# Fitting a helical minibinder to a restriction endonuclease subunit S

A binder for this site on restriction endonuclease subunit S, from Bacilli, faces a mixed chemical problem. The largely helical surface sets aromatic and aliphatic side chains among amides and charges of both signs. Covering the nonpolar groups can favor association, but burying a polar group without a partner is costly.

The target sequence, possibly one domain of the protein, is: MTKYKLSEISEIKNGKKIRSREGSIPIYGSNGQIGVTNQANSPKNSIIIGRVGANAGSVFFSENQSWISDNAMYLSSDTNKVDSIYLFYYLKNLDLNRLAHGSAQPLINQKILNNLELDLPCLKDQKKTSTRIALFDKKIELNNKINANLAV

The starting minibinder has 70 residues: MTPEEELREWLKKLNEKLAGGEVKPPGEQLFELKVAAADADSSGESDPALLEEAIQKYLEVKRLRKEASQ

A model of the two together, with the target as the first chain:
């Protein structure tokens, strides 16, 4: 296990206003994929984090180059140190919404995110873990849908 | 220690903390529960009831943490 600050293994940038809703490139906002467009502002394998509003602290992953809207930010991993899918699952489980500031319009500060400390195994073990979690999360997703249907 | 035994130990520790009213495990511990459950599942030999308990506990803790942050 090696300790890192998030800033040592990644770069965070703010999204930008949506310019077009025509094309095949995904648009991600603070509530996930919200459409398609004709340009990208993020690289593939980006982690999308909700920046403002009720969904501040949301965490999504996009395998493809995407357009990240201005209510979100995107994190690009240093793949020499961290597997991007491993980091996605790590951040998704941290309850980042607790870092949001302001009661009327919650907002997450990039500086606070950059100072988060992580304890990472070697890259090989990260990739092994992310594969196993992805399969297990699919089981959780199916179980969650079945329970919601039964519970009314 | 097998992956199944590790998962049982994680569930025991988490249940004791929740029973004591301590809901301060950082998100790292919830992530570690998910890792332990995924490792146990990948063996193909773990008790399905234990895996279901882990899933339900994970969802319960996520819900409680979301409610506490509102």

All structures and outcomes here are computed, and none has been measured in a laboratory. Substitutions are always in the binder, and each mutant is made from and compared with the incumbent, the best design so far. Because substitutions come in pairs, their individual effects can only be inferred.

## 1. K24R and A37G

This pair is predicted to be advantageous and is carried forward. In a binder loop, K24 has no persistent contact, whereas R24 lies against target R98. Their charges are alike, although guanidinium groups can stack. In helix 2, G37 gives up most of alanine's contact with target F136. Elsewhere, binder K34 reaches target I140 and binder Q56 hydrogen-bonds to target N143, so the benefit may be partly indirect.

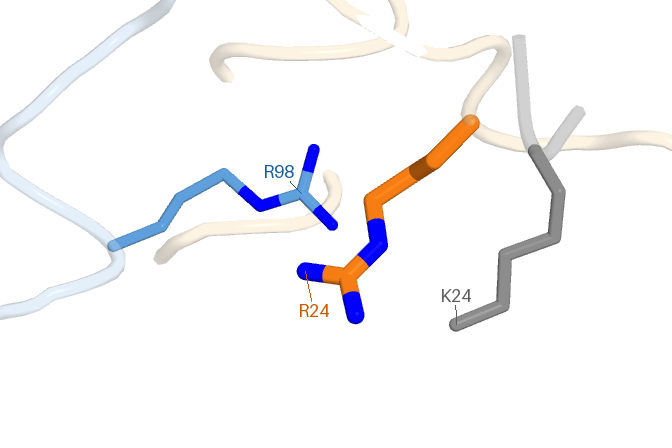
K24R beside target R98, with the old binder superimposed on the new pose, the old side chain gray, the new one orange and target residues blue. Here and below, any dashes link polar atoms that lie close in one sampled model; only those that persist from model to model count as bonds in the text.

## 2. F31L and E52N

The mutant is predicted to be severely damaging, and the incumbent stands. F31, in helix 2, nestles among target Y86, Y89, Y90, N93 and I133, while E52, in helix 3, only grazes target N143. The mutant cannot be placed reliably. Loss of the aromatic ring is the likelier cause, since leucine offers less surface to the tyrosines.

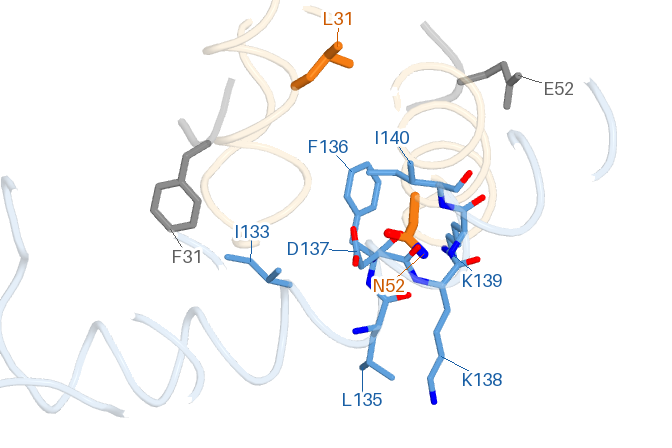
F31L and E52N superimposed on the earlier pose, with target I133 and L135 through I140.

## 3. E28L and S42D

These helix 2 substitutions are predicted to be strongly damaging. In the incumbent, E28 rests on target L94 and S42 hydrogen-bonds to target R132. Leucine and aspartate look like reasonable partners for those residues, yet no dependable pose emerges, and the contacts do not explain why.

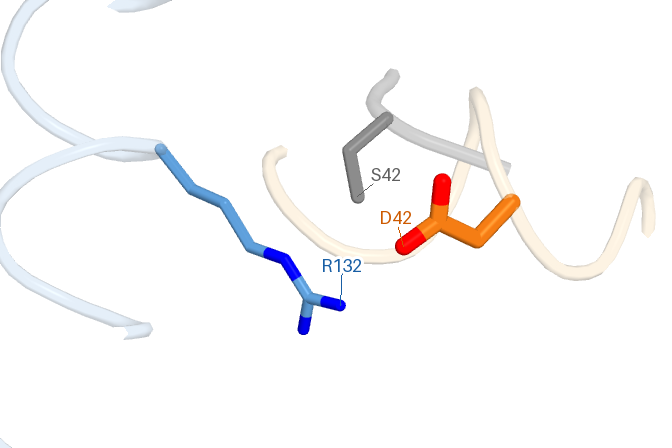
S42D superimposed on the earlier pose, beside target R132.

## 4. D39E and E52K

The combination is predicted to be advantageous and becomes the incumbent. In helix 2, E39 keeps aspartate's salt bridge to target R132, and its longer chain also lies against the arginine. K52 has no lasting contact. Binder R24 gains a salt bridge to target D95 and a hydrogen bond to target N97, and binder R65 is no longer near the like charge of target R98. These changes may outweigh the loss of the K34 and Q56 contacts gained earlier.

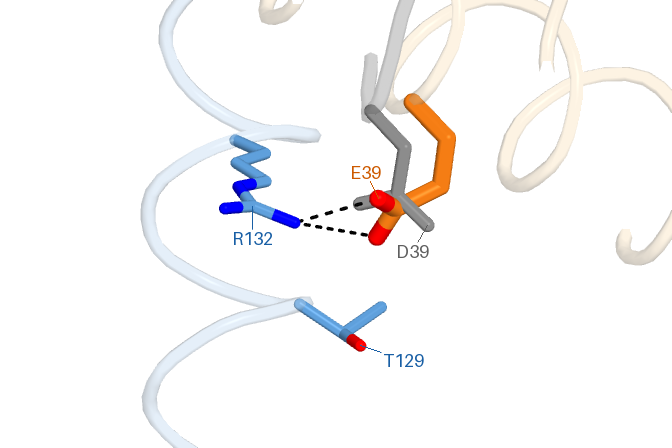
D39E with target T129 and R132.

## 5. F31Y and E39R

Together these are predicted to be highly damaging. Y31 hydrogen-bonds to target Y86 but loses phenylalanine's contact with target I133. R39 replaces the salt bridge to target R132 with a pairing of positive charges. Binder R65 and S69 also lose hydrogen bonds, to the target's N93 backbone and N97 respectively. Repulsion is a plausible cause, though the added hydroxyl may also disturb the ring's fit.

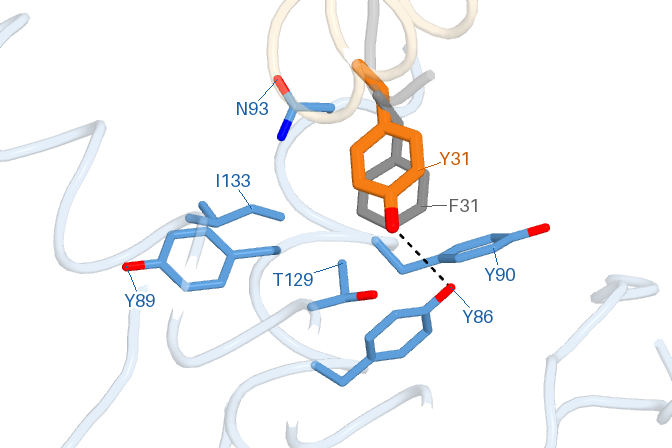
F31Y among target Y86, Y89, Y90, N93, T129 and I133.

## 6. L59Y and Q70P

This mutant, too, is predicted to be very damaging. L59, in helix 3, touches target I140, N143 and N144, but Y59 retains only I140. Binder I55 loses target N143, and binder Y58 loses target I140. The terminal residue 70 makes no sustained contact in either form, which suggests that the bulky ring unsettles helix 3.

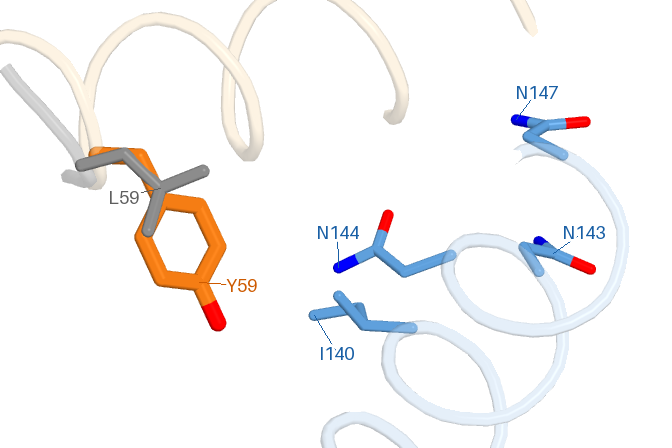
L59Y with target I140, N143, N144 and N147.

## 7. D41L and R65I

The exchange is predicted to be severely damaging. In helix 2, L41 still touches target F136 and K139 but cannot form aspartate's salt bridge to the lysine. In helix 3, I65 still touches target D95 but forfeits arginine's salt bridge to it and hydrogen bond to the target N93 backbone. Binder S69 loses its bond to target N97, while binder K34 gains contact with target F136. Nonpolar contact apparently cannot replace the lost polar pairings.

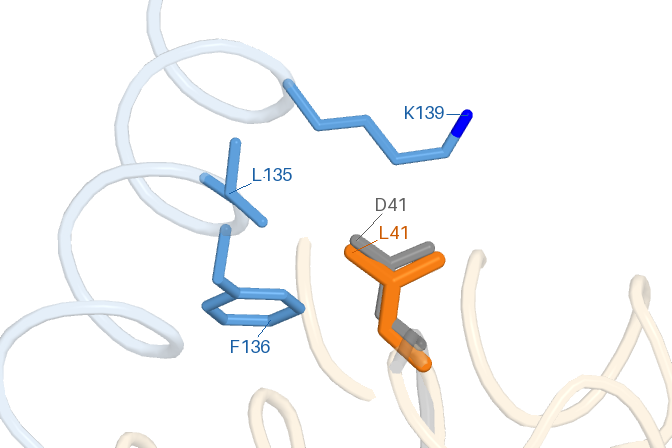
D41L with target L135, F136 and K139.

## 8. E28A and L59F

These changes are predicted to be strongly damaging. E28 only brushes target Y90 and L94, whereas L59 sits against target I140, N143 and N144. The mutant's placement is uncertain. As with tyrosine, a ring at position 59 may fit poorly, although E28A could contribute.

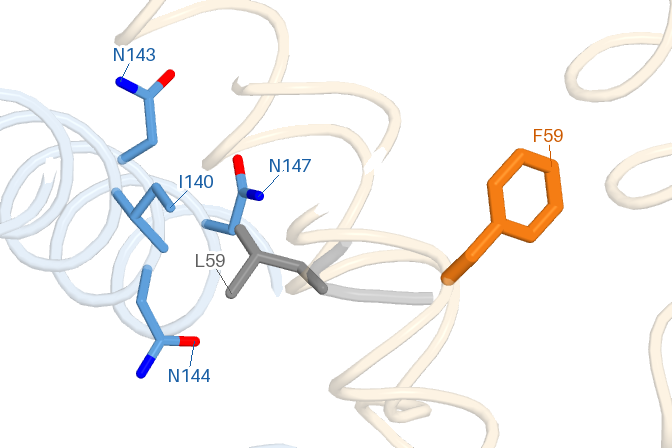
L59F superimposed on the earlier pose, with target I140, N143, N144 and N147.

## 9. P26F and L30Q

The pair is predicted to be highly damaging. Loop residue P26 skims target R98, and L30, in helix 2, skims target N93. Such marginal contacts do not explain why the mutant lacks a credible pose. Proline's rigidity or leucine's hydrophobicity may instead support the binder's own fold.

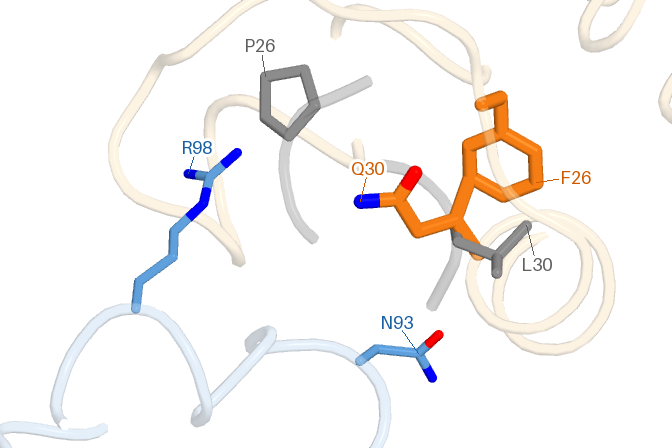
P26F and L30Q with target N93 and R98.

## 10. K52Q and S69N

Both lie in helix 3, and together they are predicted to be advantageous, giving a new incumbent. Where K52 had no stable partner, Q52 hydrogen-bonds to target N143. Amides suit each other because each can donate and accept hydrogen bonds. N69 exchanges serine's hydrogen bond to target N97 for simple contact, so the new bond at position 52 is the more evident explanation.

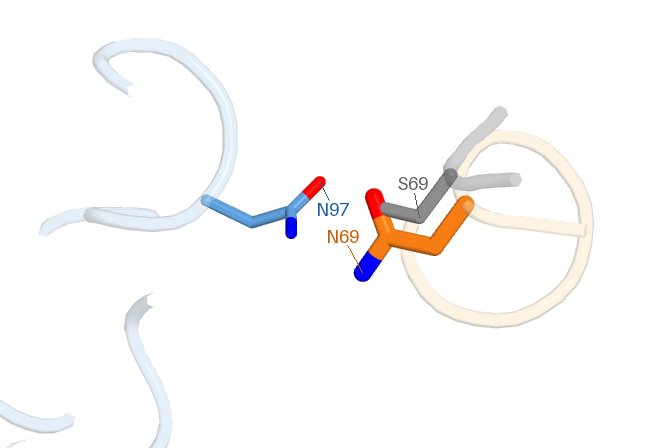
S69N beside target N97.

## 11. R24K and F31T

This combination is predicted to be severely damaging. In the incumbent, R24 forms a salt bridge with target D95 and a backbone hydrogen bond with target R98, while F31 lies against the target's tyrosine cluster. No trustworthy pose remains. The starting design docks with K24, so suspicion falls mainly on the small, polar T31.

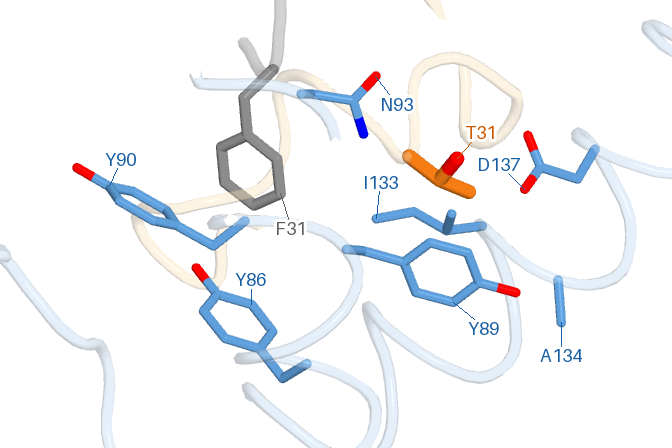
F31T superimposed on the earlier pose, with target Y86, Y89, Y90, N93, I133, A134 and D137.

## 12. R24Q and I55P

The result is predicted to be very damaging. Neutral Q24 loses arginine's links to target D95 and R98. I55 spans target F136, I140 and N143, but P55 reaches only I140. Binder Q52 and Q56 lose hydrogen bonds to target N143 and N147 respectively, and binder Y58 leaves target I140. Proline lacks a backbone NH and probably distorts helix 3.

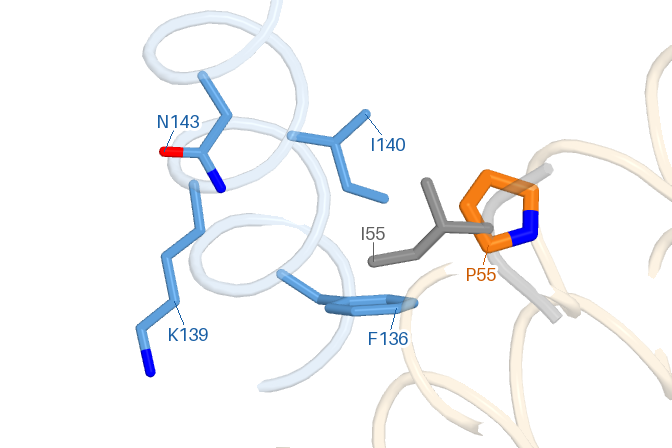
I55P with target F136, K139, I140 and N143.

## 13. V35L and G37W

Enlarging these helix 2 residues is predicted to be strongly damaging. In the incumbent, V35 meets target T129 and G37 lies just within reach of target F136. The mutant has no convincing placement. Crowding is plausible, particularly from tryptophan.

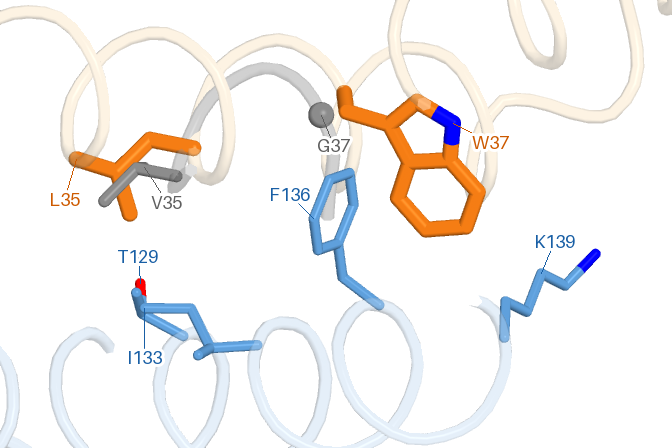
V35L and G37W superimposed on the earlier pose, with target T129, I133, F136 and K139.

## 14. K34L and K62R

The substitutions are predicted to be advantageous, and both are kept. In helix 2, K34 touches target I133 and forms a salt bridge with target D137. L34 surrenders that bridge but contacts target Y89, I133 and F136, a nonpolar setting suited to leucine. In helix 3, K62 only grazes target K92 and N93, whereas R62 forms a salt bridge with target E141 despite the nearby positive K92. Either change, or both, could supply the gain.

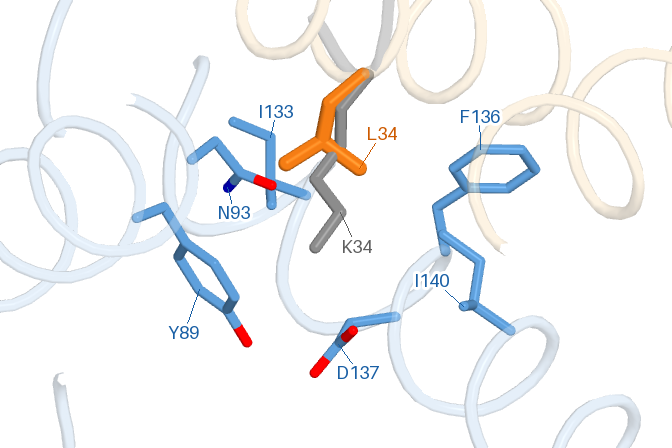
K34L with target Y89, N93, I133, F136, D137 and I140.

## 15. R24A and A38L

This mutant is predicted to be highly damaging. A24 cannot make arginine's salt bridge to target D95. In helix 2, A38 fits against target R132, I133 and F136, where leucine may lack room. The pose is too uncertain to show new contacts.

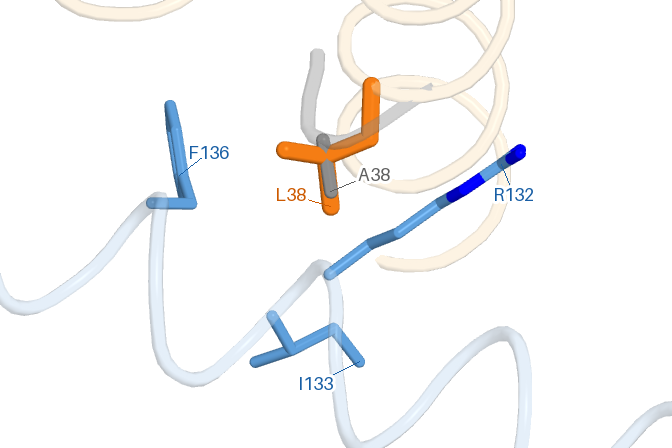
A38L superimposed on the earlier pose, with target R132, I133 and F136.

## 16. A38Y and L59E

The pair is predicted to be severely damaging. Y38 touches target T129 and R132 but loses alanine's contacts with target I133 and F136. E59 keeps target I140 and N144 but loses N143, and brings a charge against nonpolar surface. Binder R24 gains a hydrogen bond to target N97, but binder L34, V35 and D41 lose contact with target Y89, T129 and K139 respectively. This pattern suggests that tyrosine displaces helix 2.

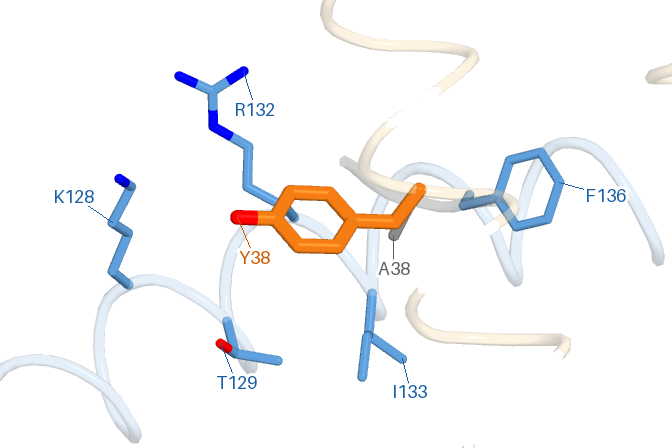
A38Y with target K128, T129, R132, I133 and F136.

## The resulting design

Mutant 14 is the best overall, with a confidently modelled interface and a large predicted improvement over the start. It carries K24R, K34L, A37G, D39E, E52Q, K62R and S69N.

Its sequence is: MTPEEELREWLKKLNEKLAGGEVRPPGEQLFELLVAGAEADSSGESDPALLQEAIQKYLEVRRLRKEANQ

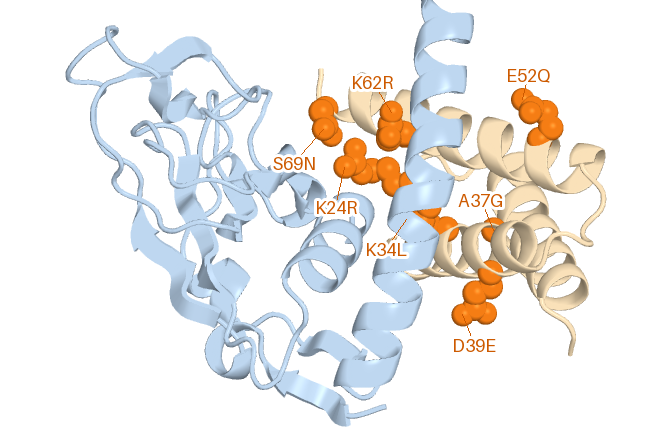
The final complex, with the target pale blue, the binder pale orange and side chains that differ from the start shown as orange spheres.

## What this target asks of a binder

The predictions favor a closely fitted nonpolar core. On binder helix 2, this means phenylalanine at 31 against the target's tyrosines, leucine at 34 against target Y89, I133 and F136, and compact residues at 35, 37 and 38. On helix 3, aliphatic I55 and L59 join Y58 in covering target I140.

Around that core, they favor matched polar groups. Binder R24 and R65 pair with target D95, binder R62 with target E141, and binder D41 with target K139. Binder E39 and S42 meet target R132, while binder Q52 and Q56 hydrogen-bond to the target's asparagines at 143 and 147.

Subject to the ambiguity of paired substitutions, the predictions argue against replacing F31, enlarging A38, putting a ring or charge at 59, introducing proline at 55, or facing target R132 with a positive charge. Trading a salt bridge for a hydrophobic side chain appears worthwhile only where that side chain gains nonpolar contact, as L34 does.